Client: The target is glycine cleavage system H protein: MSDIPGDLKFLKSHEWVRIEDNNRAIVGISDHAQNLLGDLVYVELPNIGDHLDAGTTAAVIESVKAASDIYSPVTGKVIEVNTTLSDKPETINEDPYGEGWIMVIEMQAPEEISDLLSPDDYTKVLESDEH

The starting nanobody is: QVQLQESGGGLVQPGGSLRLSCAASGSTSGIIGTGWYRQDPGKGRELVALIAINGRLHYAGSVKGRFTISRDNAKNTVYLEMSSLKPEDTAVYYCNARVKIARLQFESFWGQGTQVTVSS

Predicted starting complex, target first:
């Protein structure tokens, strides 16, 4: 089991969130998620300017094994997308917590952060999913 | 709609070679990947090889080094060159196209399958 970055928050659906200044939330998928999916083939990114409600589909990842919806962890507006993923979706496989980021959301409801999983709570999710 | 027409299956001895073809027609502009899957009786379909829209190739570990996938864009056709065939490669081989049909919506289209039998 790889180390879980201590500066992130998580969803049970394996998205990670890095909270930054100015209500910015950087979103990607965990190392566990990219391992489950296998080789990624395509990423459908959101559009800059899109409004997202927490828990709704923001992006889709297609792998050789499966498709996965990527849910927005927070309510807000998409202000950046990682356009590298259009040409090199495998960046997520290679560096899921770094270069493999997917989108940046400007949060409208920062209090929603309290609903996200801590690294310790996410580790418990991973332990229960390892069957 | 995407239609896939497969050809090239058959009976071959161990160590032999086959070339499978998958010609795509219809609304092909949304294809994000085309590949080959195979199915043993009683099991689900498993990846053999896939070529993504960006040209990246993906292979199952069991076929790496023996099978080669390629694409001819002018003919909208994907090929699987199979060499050093083994009895465990015996299966029905299906062509699959993964197609974006709308924003955030994808569908798979399958061919009817072609039998590959590797036997003495």
């Amino acid at each position: 089991m790889s180390d879980i970055p201590g500066d992130l928050k998580f969803l049970k659906s394996h998205e990670w969130v890095r909270i930054e200044d100015n209500n910015r939330a950087i979103v990607g998928i965990s190392d566990h998620a990219q391992n489950l999916l296998g080789d990624l083939v395509y990423v459908e990114l959101p559009n800059i300017g899109d409004h997202l409600d927490a828990g709704t589909t923001a992006a889709v990842i297609e792998s050789v094994k499966a498709a996965s919806d990527i849910y927005s962890p927070v309510t807000g507006k998409v202000i950046e997308v990682n356009t590298t993923l259009s040409d090199k979706p495998e960046t997520i496989n290679e560096d899921p917590y770094g270069e493999g980021w997917i989108m940046v959301i400007e949060m409208q409801a920062p209090e929603e952060i309290s609903d996200l999983l801590s690294p310790d709570d996410y580790t418990k999710v991973l332990e229960s999913d390892e069957h | 709609q995407v239609q896939l027409q497969e050809s090239g299956g058959g009976l071959v001895q161990p160590g032999g070679s086959l070339r499978l073809s998958c010609a795509a027609s219809g609304s092909t502009s949304g294809i994000i990947g085309t590949g080959w899957y195979r199915q043993d009786p009683g099991k689900g379909r498993e990846l053999v090889a896939l070529i993504a829209i960006n040209g990246r190739l993906h292979y199952a570990g069991s076929v790496k080094g023996r099978f080669t996938i390629s694409r001819d864009n002018a003919k909208n056709t994907v090929y699987l060159e199979m060499s050093s065939l083994k009895p465990e490669d015996t299966a029905v081989y299906y062509c699959n196209a993964r197609v974006k049909i709308a924003r955030l919506q994808f569908e798979s289209f399958w061919g009817q399958g072609t039998q590959v039998t590797v036997s003495s």

Consultant: All structures and effects on binding here are a model's predictions, plausible but unmeasured.

Client: What happens with N54→D, R98→K, L104→W and F106→Y in the binder?

Consultant: This variant ranks far worse than the start, our template. The original residues bond to the target's D87 backbone, pair with its E62 and cover the patch around its V60. The variant has no reliable placement, and no single substitution can be blamed.

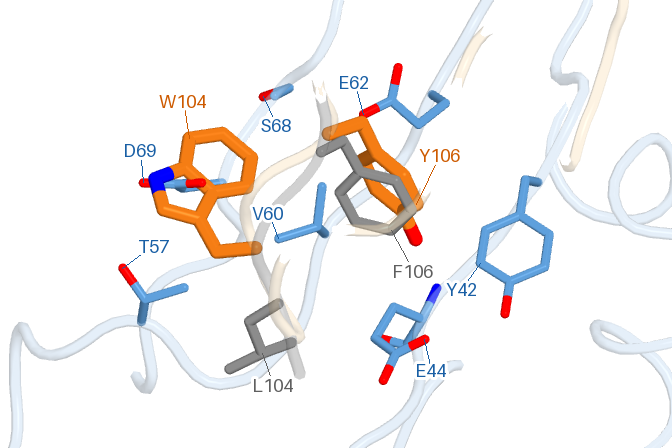
L104→W and F106→Y overlaid on the template's pose, with old side chains gray, new ones orange, and target residues, including Y42, E44 and V60, blue. Each close-up shows one of several predicted models, with close polar atoms joined by dashes; a bond that most other predictions lack is treated as absent in the text.

Client: What about F106→D alone?

Consultant: It is predicted to be very harmful. The phenylalanine lies against target Y42, E44, V60 and E62. Aspartate yields no trustworthy complex, probably because it removes the ring and brings negative charge beside two glutamates.

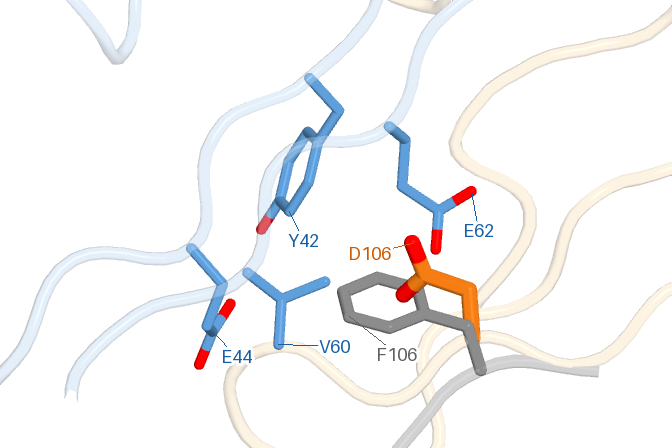
F106→D on the template's pose, with target Y42, E44, V60 and E62.

Client: And L104→I?

Consultant: It ranks much worse. Leucine rests on target E44, A59 and V60, whereas isoleucine leaves the binding mode uncertain. The two are equally large, so branching nearer the backbone may spoil the fit.

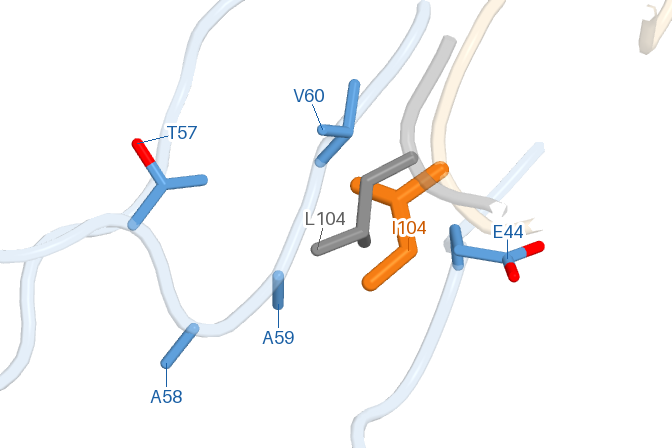
L104→I on the template's pose, near target E44, A59 and V60.

Client: How do I32→V, R98→N, K100→H and R103→N fare together?

Consultant: Far worse, with no dependable pose. Binder I32 touches target Y42 and E62, while R98, K100 and R103 form salt bridges to target E62, E44 and D50. Losing positive charge against this acidic surface is a likely cause, though the substitutions aren't separated.

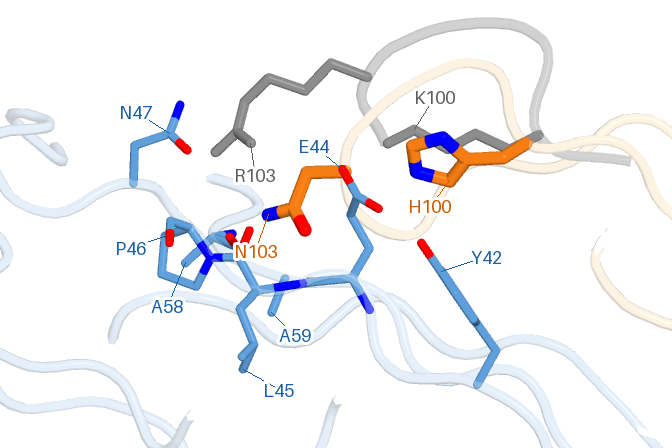
R103→N and K100→H on the template's pose, near target Y42, E44 and N47.

Client: What does I53→R do?

Consultant: The predicted harm is large. Isoleucine only grazes target Y42, yet with arginine the binder cannot be placed reliably. That light contact doesn't explain so large a drop.

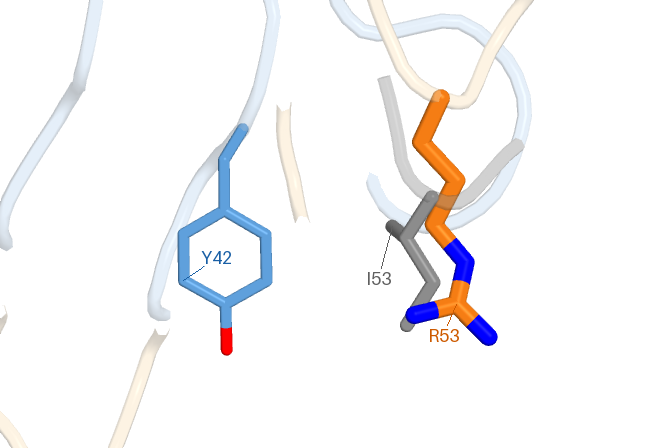
I53→R beside target Y42.

Client: And L104→V?

Consultant: This ranks far below the template, and its pose is uncertain. Valine is shorter than leucine and branches early like isoleucine, so it may fail to reach across target E44, A59 and V60.

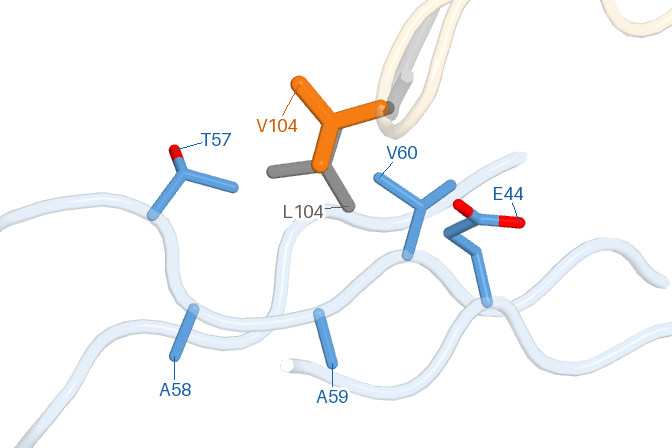
L104→V on the template's pose, near target E44, A59 and V60.

Client: What comes of I32→F?

Consultant: A much worse ranking. Isoleucine fits against target Y42 and E62, while phenylalanine gives no convincing complex. The ring may be too bulky for that space.

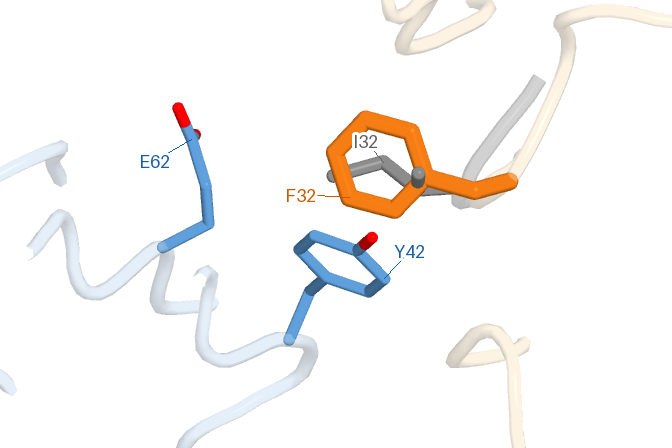
I32→F on the template's pose, with target Y42 and E62.

Client: How about R103→I?

Consultant: It is predicted to do great harm. Arginine pairs with target D50, which isoleucine cannot do, and the binder's placement becomes doubtful. As a lone substitution, it suggests that this salt bridge matters.

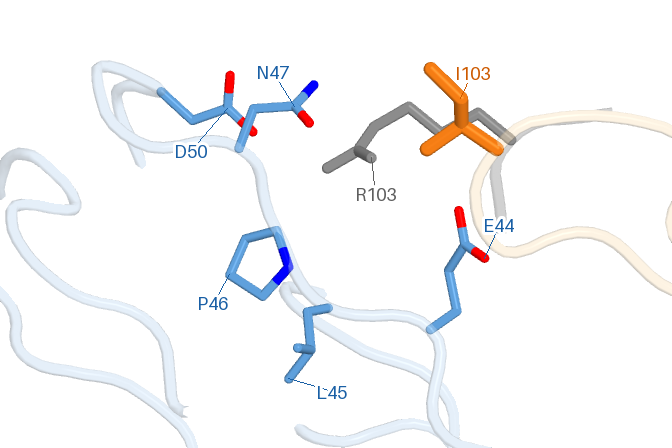
R103→I on the template's pose, near target P46, N47 and D50.

Client: And H58→N, in CDR2?

Consultant: That ranks far worse. Histidine hydrogen-bonds to target D39 and leans on both D39 and V64. Asparagine can also form hydrogen bonds but gives no secure pose, so the ring's surface may be what is missed.

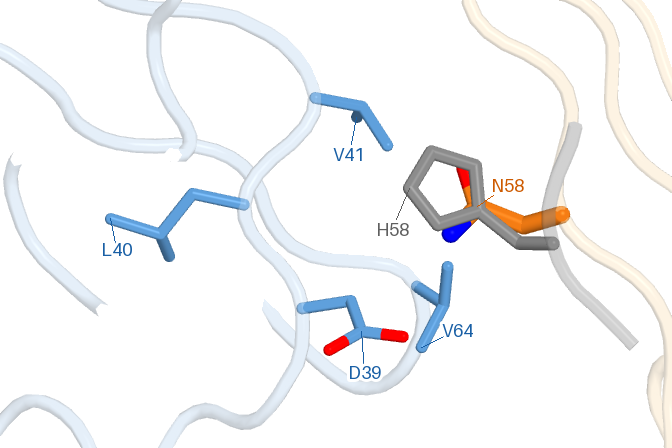
H58→N with target D39, L40, V41 and V64.

Client: What about I32→D, R56→K, K100→S and R103→P?

Consultant: Together they are predicted to be very harmful. The template's residues touch target Y42 and E62 and form salt bridges to its E90, E44 and D50. No credible complex emerges, perhaps because the binder gains an acid and loses two positive charges. Proline might also distort CDR3.

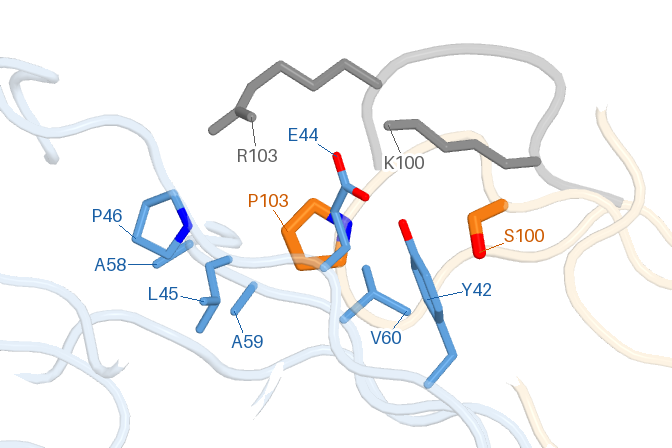
R103→P and K100→S on the template's pose, near target Y42, E44 and P46.

Client: And L50→I, N54→T, K100→N and R103→I?

Consultant: The variant ranks much worse and has no settled pose. The replaced residues meet target V41, D87, E44 and D50, respectively. R103→I is very harmful alone, so this says little about the others.

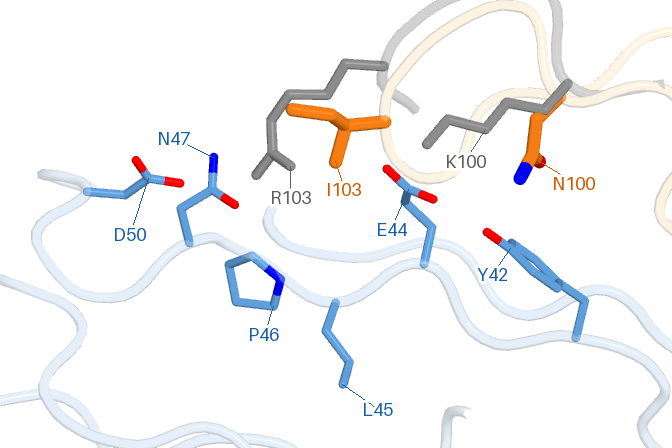
R103→I and K100→N on the template's pose, near target Y42, E44 and D50.

Client: What follows from G33→S, A52→P, R56→G and Q105→I?

Consultant: They are predicted to be harmless, ranking about level, and the template stays. Proline sits more fully against target V41 than alanine does, while glycine gives up the salt bridge to target E90. Binder N54 shifts its hydrogen bond from the backbone of target D87 to that of S86, and binder G55 gains a backbone bond to D87. Positions 33 and 105 make no lasting contact either way. The gains may offset the losses.

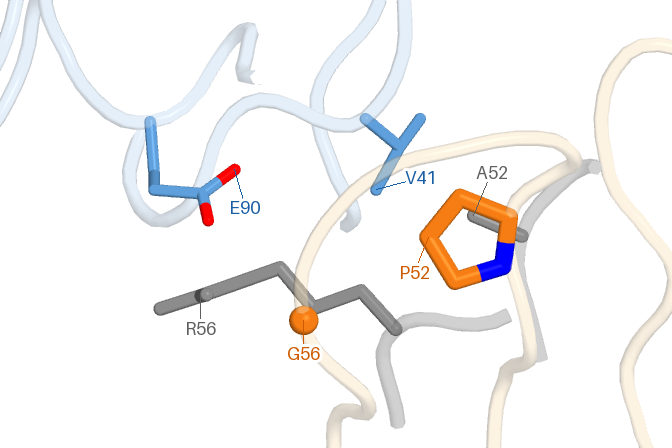
R56→G and A52→P with target V41 and E90.

Client: How does H58→F fare?

Consultant: It ranks better and becomes the template. Phenylalanine loses the hydrogen bond to target D39 but still touches D39 and V64, and adds V41. Taken with the asparagine result, this suggests that a ring covering these valines matters more than the polar bond.

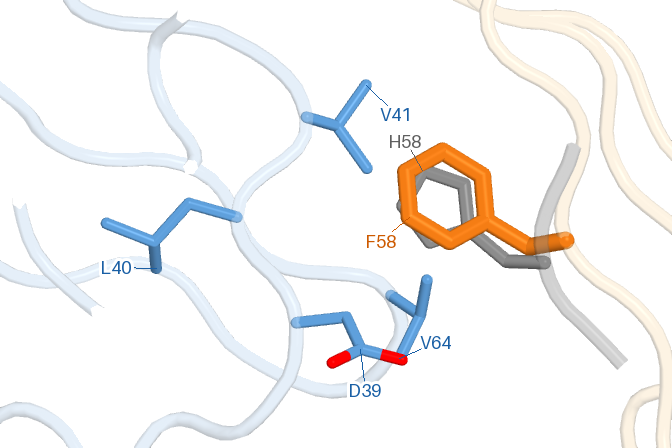
H58→F with target D39, L40, V41 and V64.

Client: What about I32→D on that template?

Consultant: It ranks far worse and is dropped. Isoleucine's contacts with target Y42 and E62 give way to an unreliable pose. Aspartate probably offers the tyrosine too little nonpolar surface and repels the glutamate.

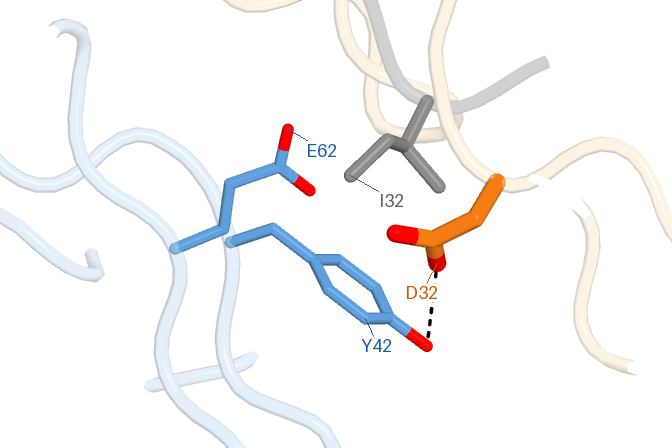
I32→D with target Y42 and E62.

Client: And F106→Y by itself?

Consultant: This is predicted to be helpful, and it joins the template. The ring keeps its contacts with target Y42, E44, V60 and E62, and a new hydrogen bond to E44 plausibly explains the gain. The substitution also appears in the first variant, so a poor combination can contain a useful change.

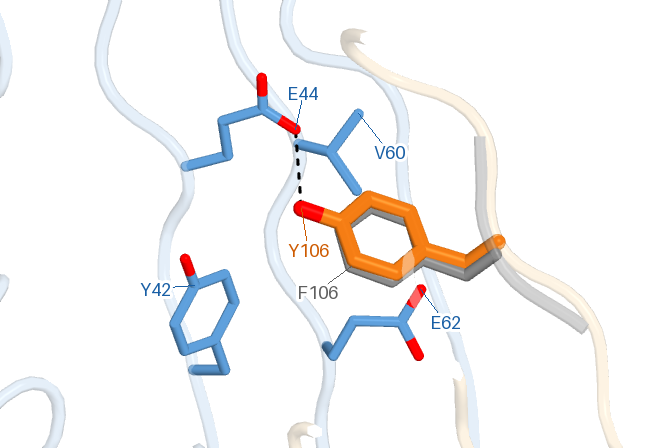
F106→Y with target Y42, E44, V60 and E62.

Client: What do T28→V, G33→F, R56→K and L104→Y do?

Consultant: The variant ranks better, and all four carry forward. Binder Y104 keeps what leucine has in the current template, a backbone hydrogen bond to target E44 and contacts with E44 and T57 through V60, and adds a hydrogen bond to the target's A58 backbone. F33 reaches target V41, where glycine has no stable contact. K56 preserves the salt bridge to target E90, and position 28 makes no steady contact before or after.

Elsewhere, binder L50 gains contact with target V64, and Y106 loses contact with target E62. F33 and Y104 are plausible contributors, but neither is tested alone.

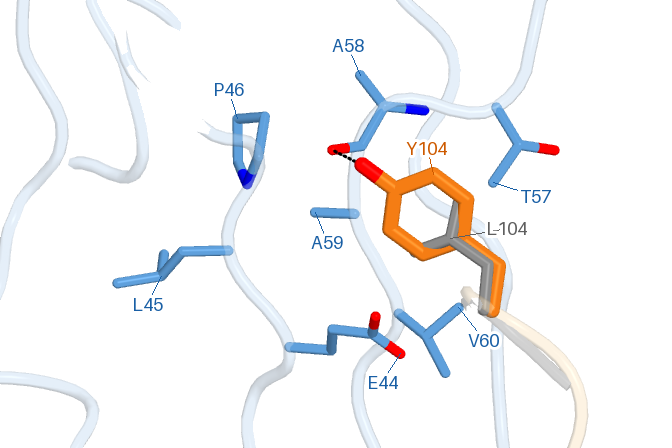
L104→Y near target E44, T57, A58, A59 and V60.

Client: Which design is best overall?

Consultant: The one carrying T28→V, G33→F, R56→K, H58→F, L104→Y and F106→Y. It ranks far better than the start, and its interface is predicted with confidence.

Its sequence is: QVQLQESGGGLVQPGGSLRLSCAASGSVSGIIFTGWYRQDPGKGRELVALIAINGKLFYAGSVKGRFTISRDNAKNTVYLEMSSLKPEDTAVYYCNARVKIARYQYESFWGQGTQVTVSS

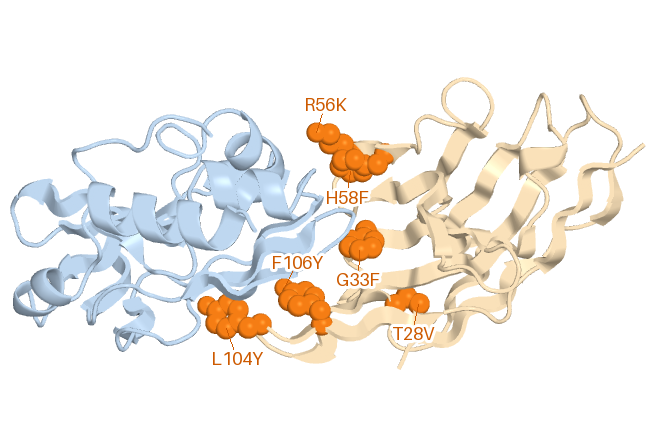
The final complex, with the target pale blue, the binder pale orange and side chains that differ from the start as orange spheres.

Client: So what does this target want from a binder?

Consultant: The predictions favor positive charges facing its acidic residues and aromatic rings over its nonpolar patches. In CDR3, R98, K100 and R103 pair with target E62, E44 and D50, though only R103 is tested alone. The bridge from position 56 to target E90 looks more dispensable.

Phenylalanine at binder 58, over target V41 and V64, and tyrosine at 106, bonding to target E44, each help individually. Tyrosine at 104 and phenylalanine at 33 are favored as part of a group.

The predictions also favor keeping isoleucine at 32 and 53. They argue against aspartate at 32 or 106, phenylalanine at 32, arginine at 53, asparagine at 58, valine or isoleucine at 104, and stripping positive charge from CDR3.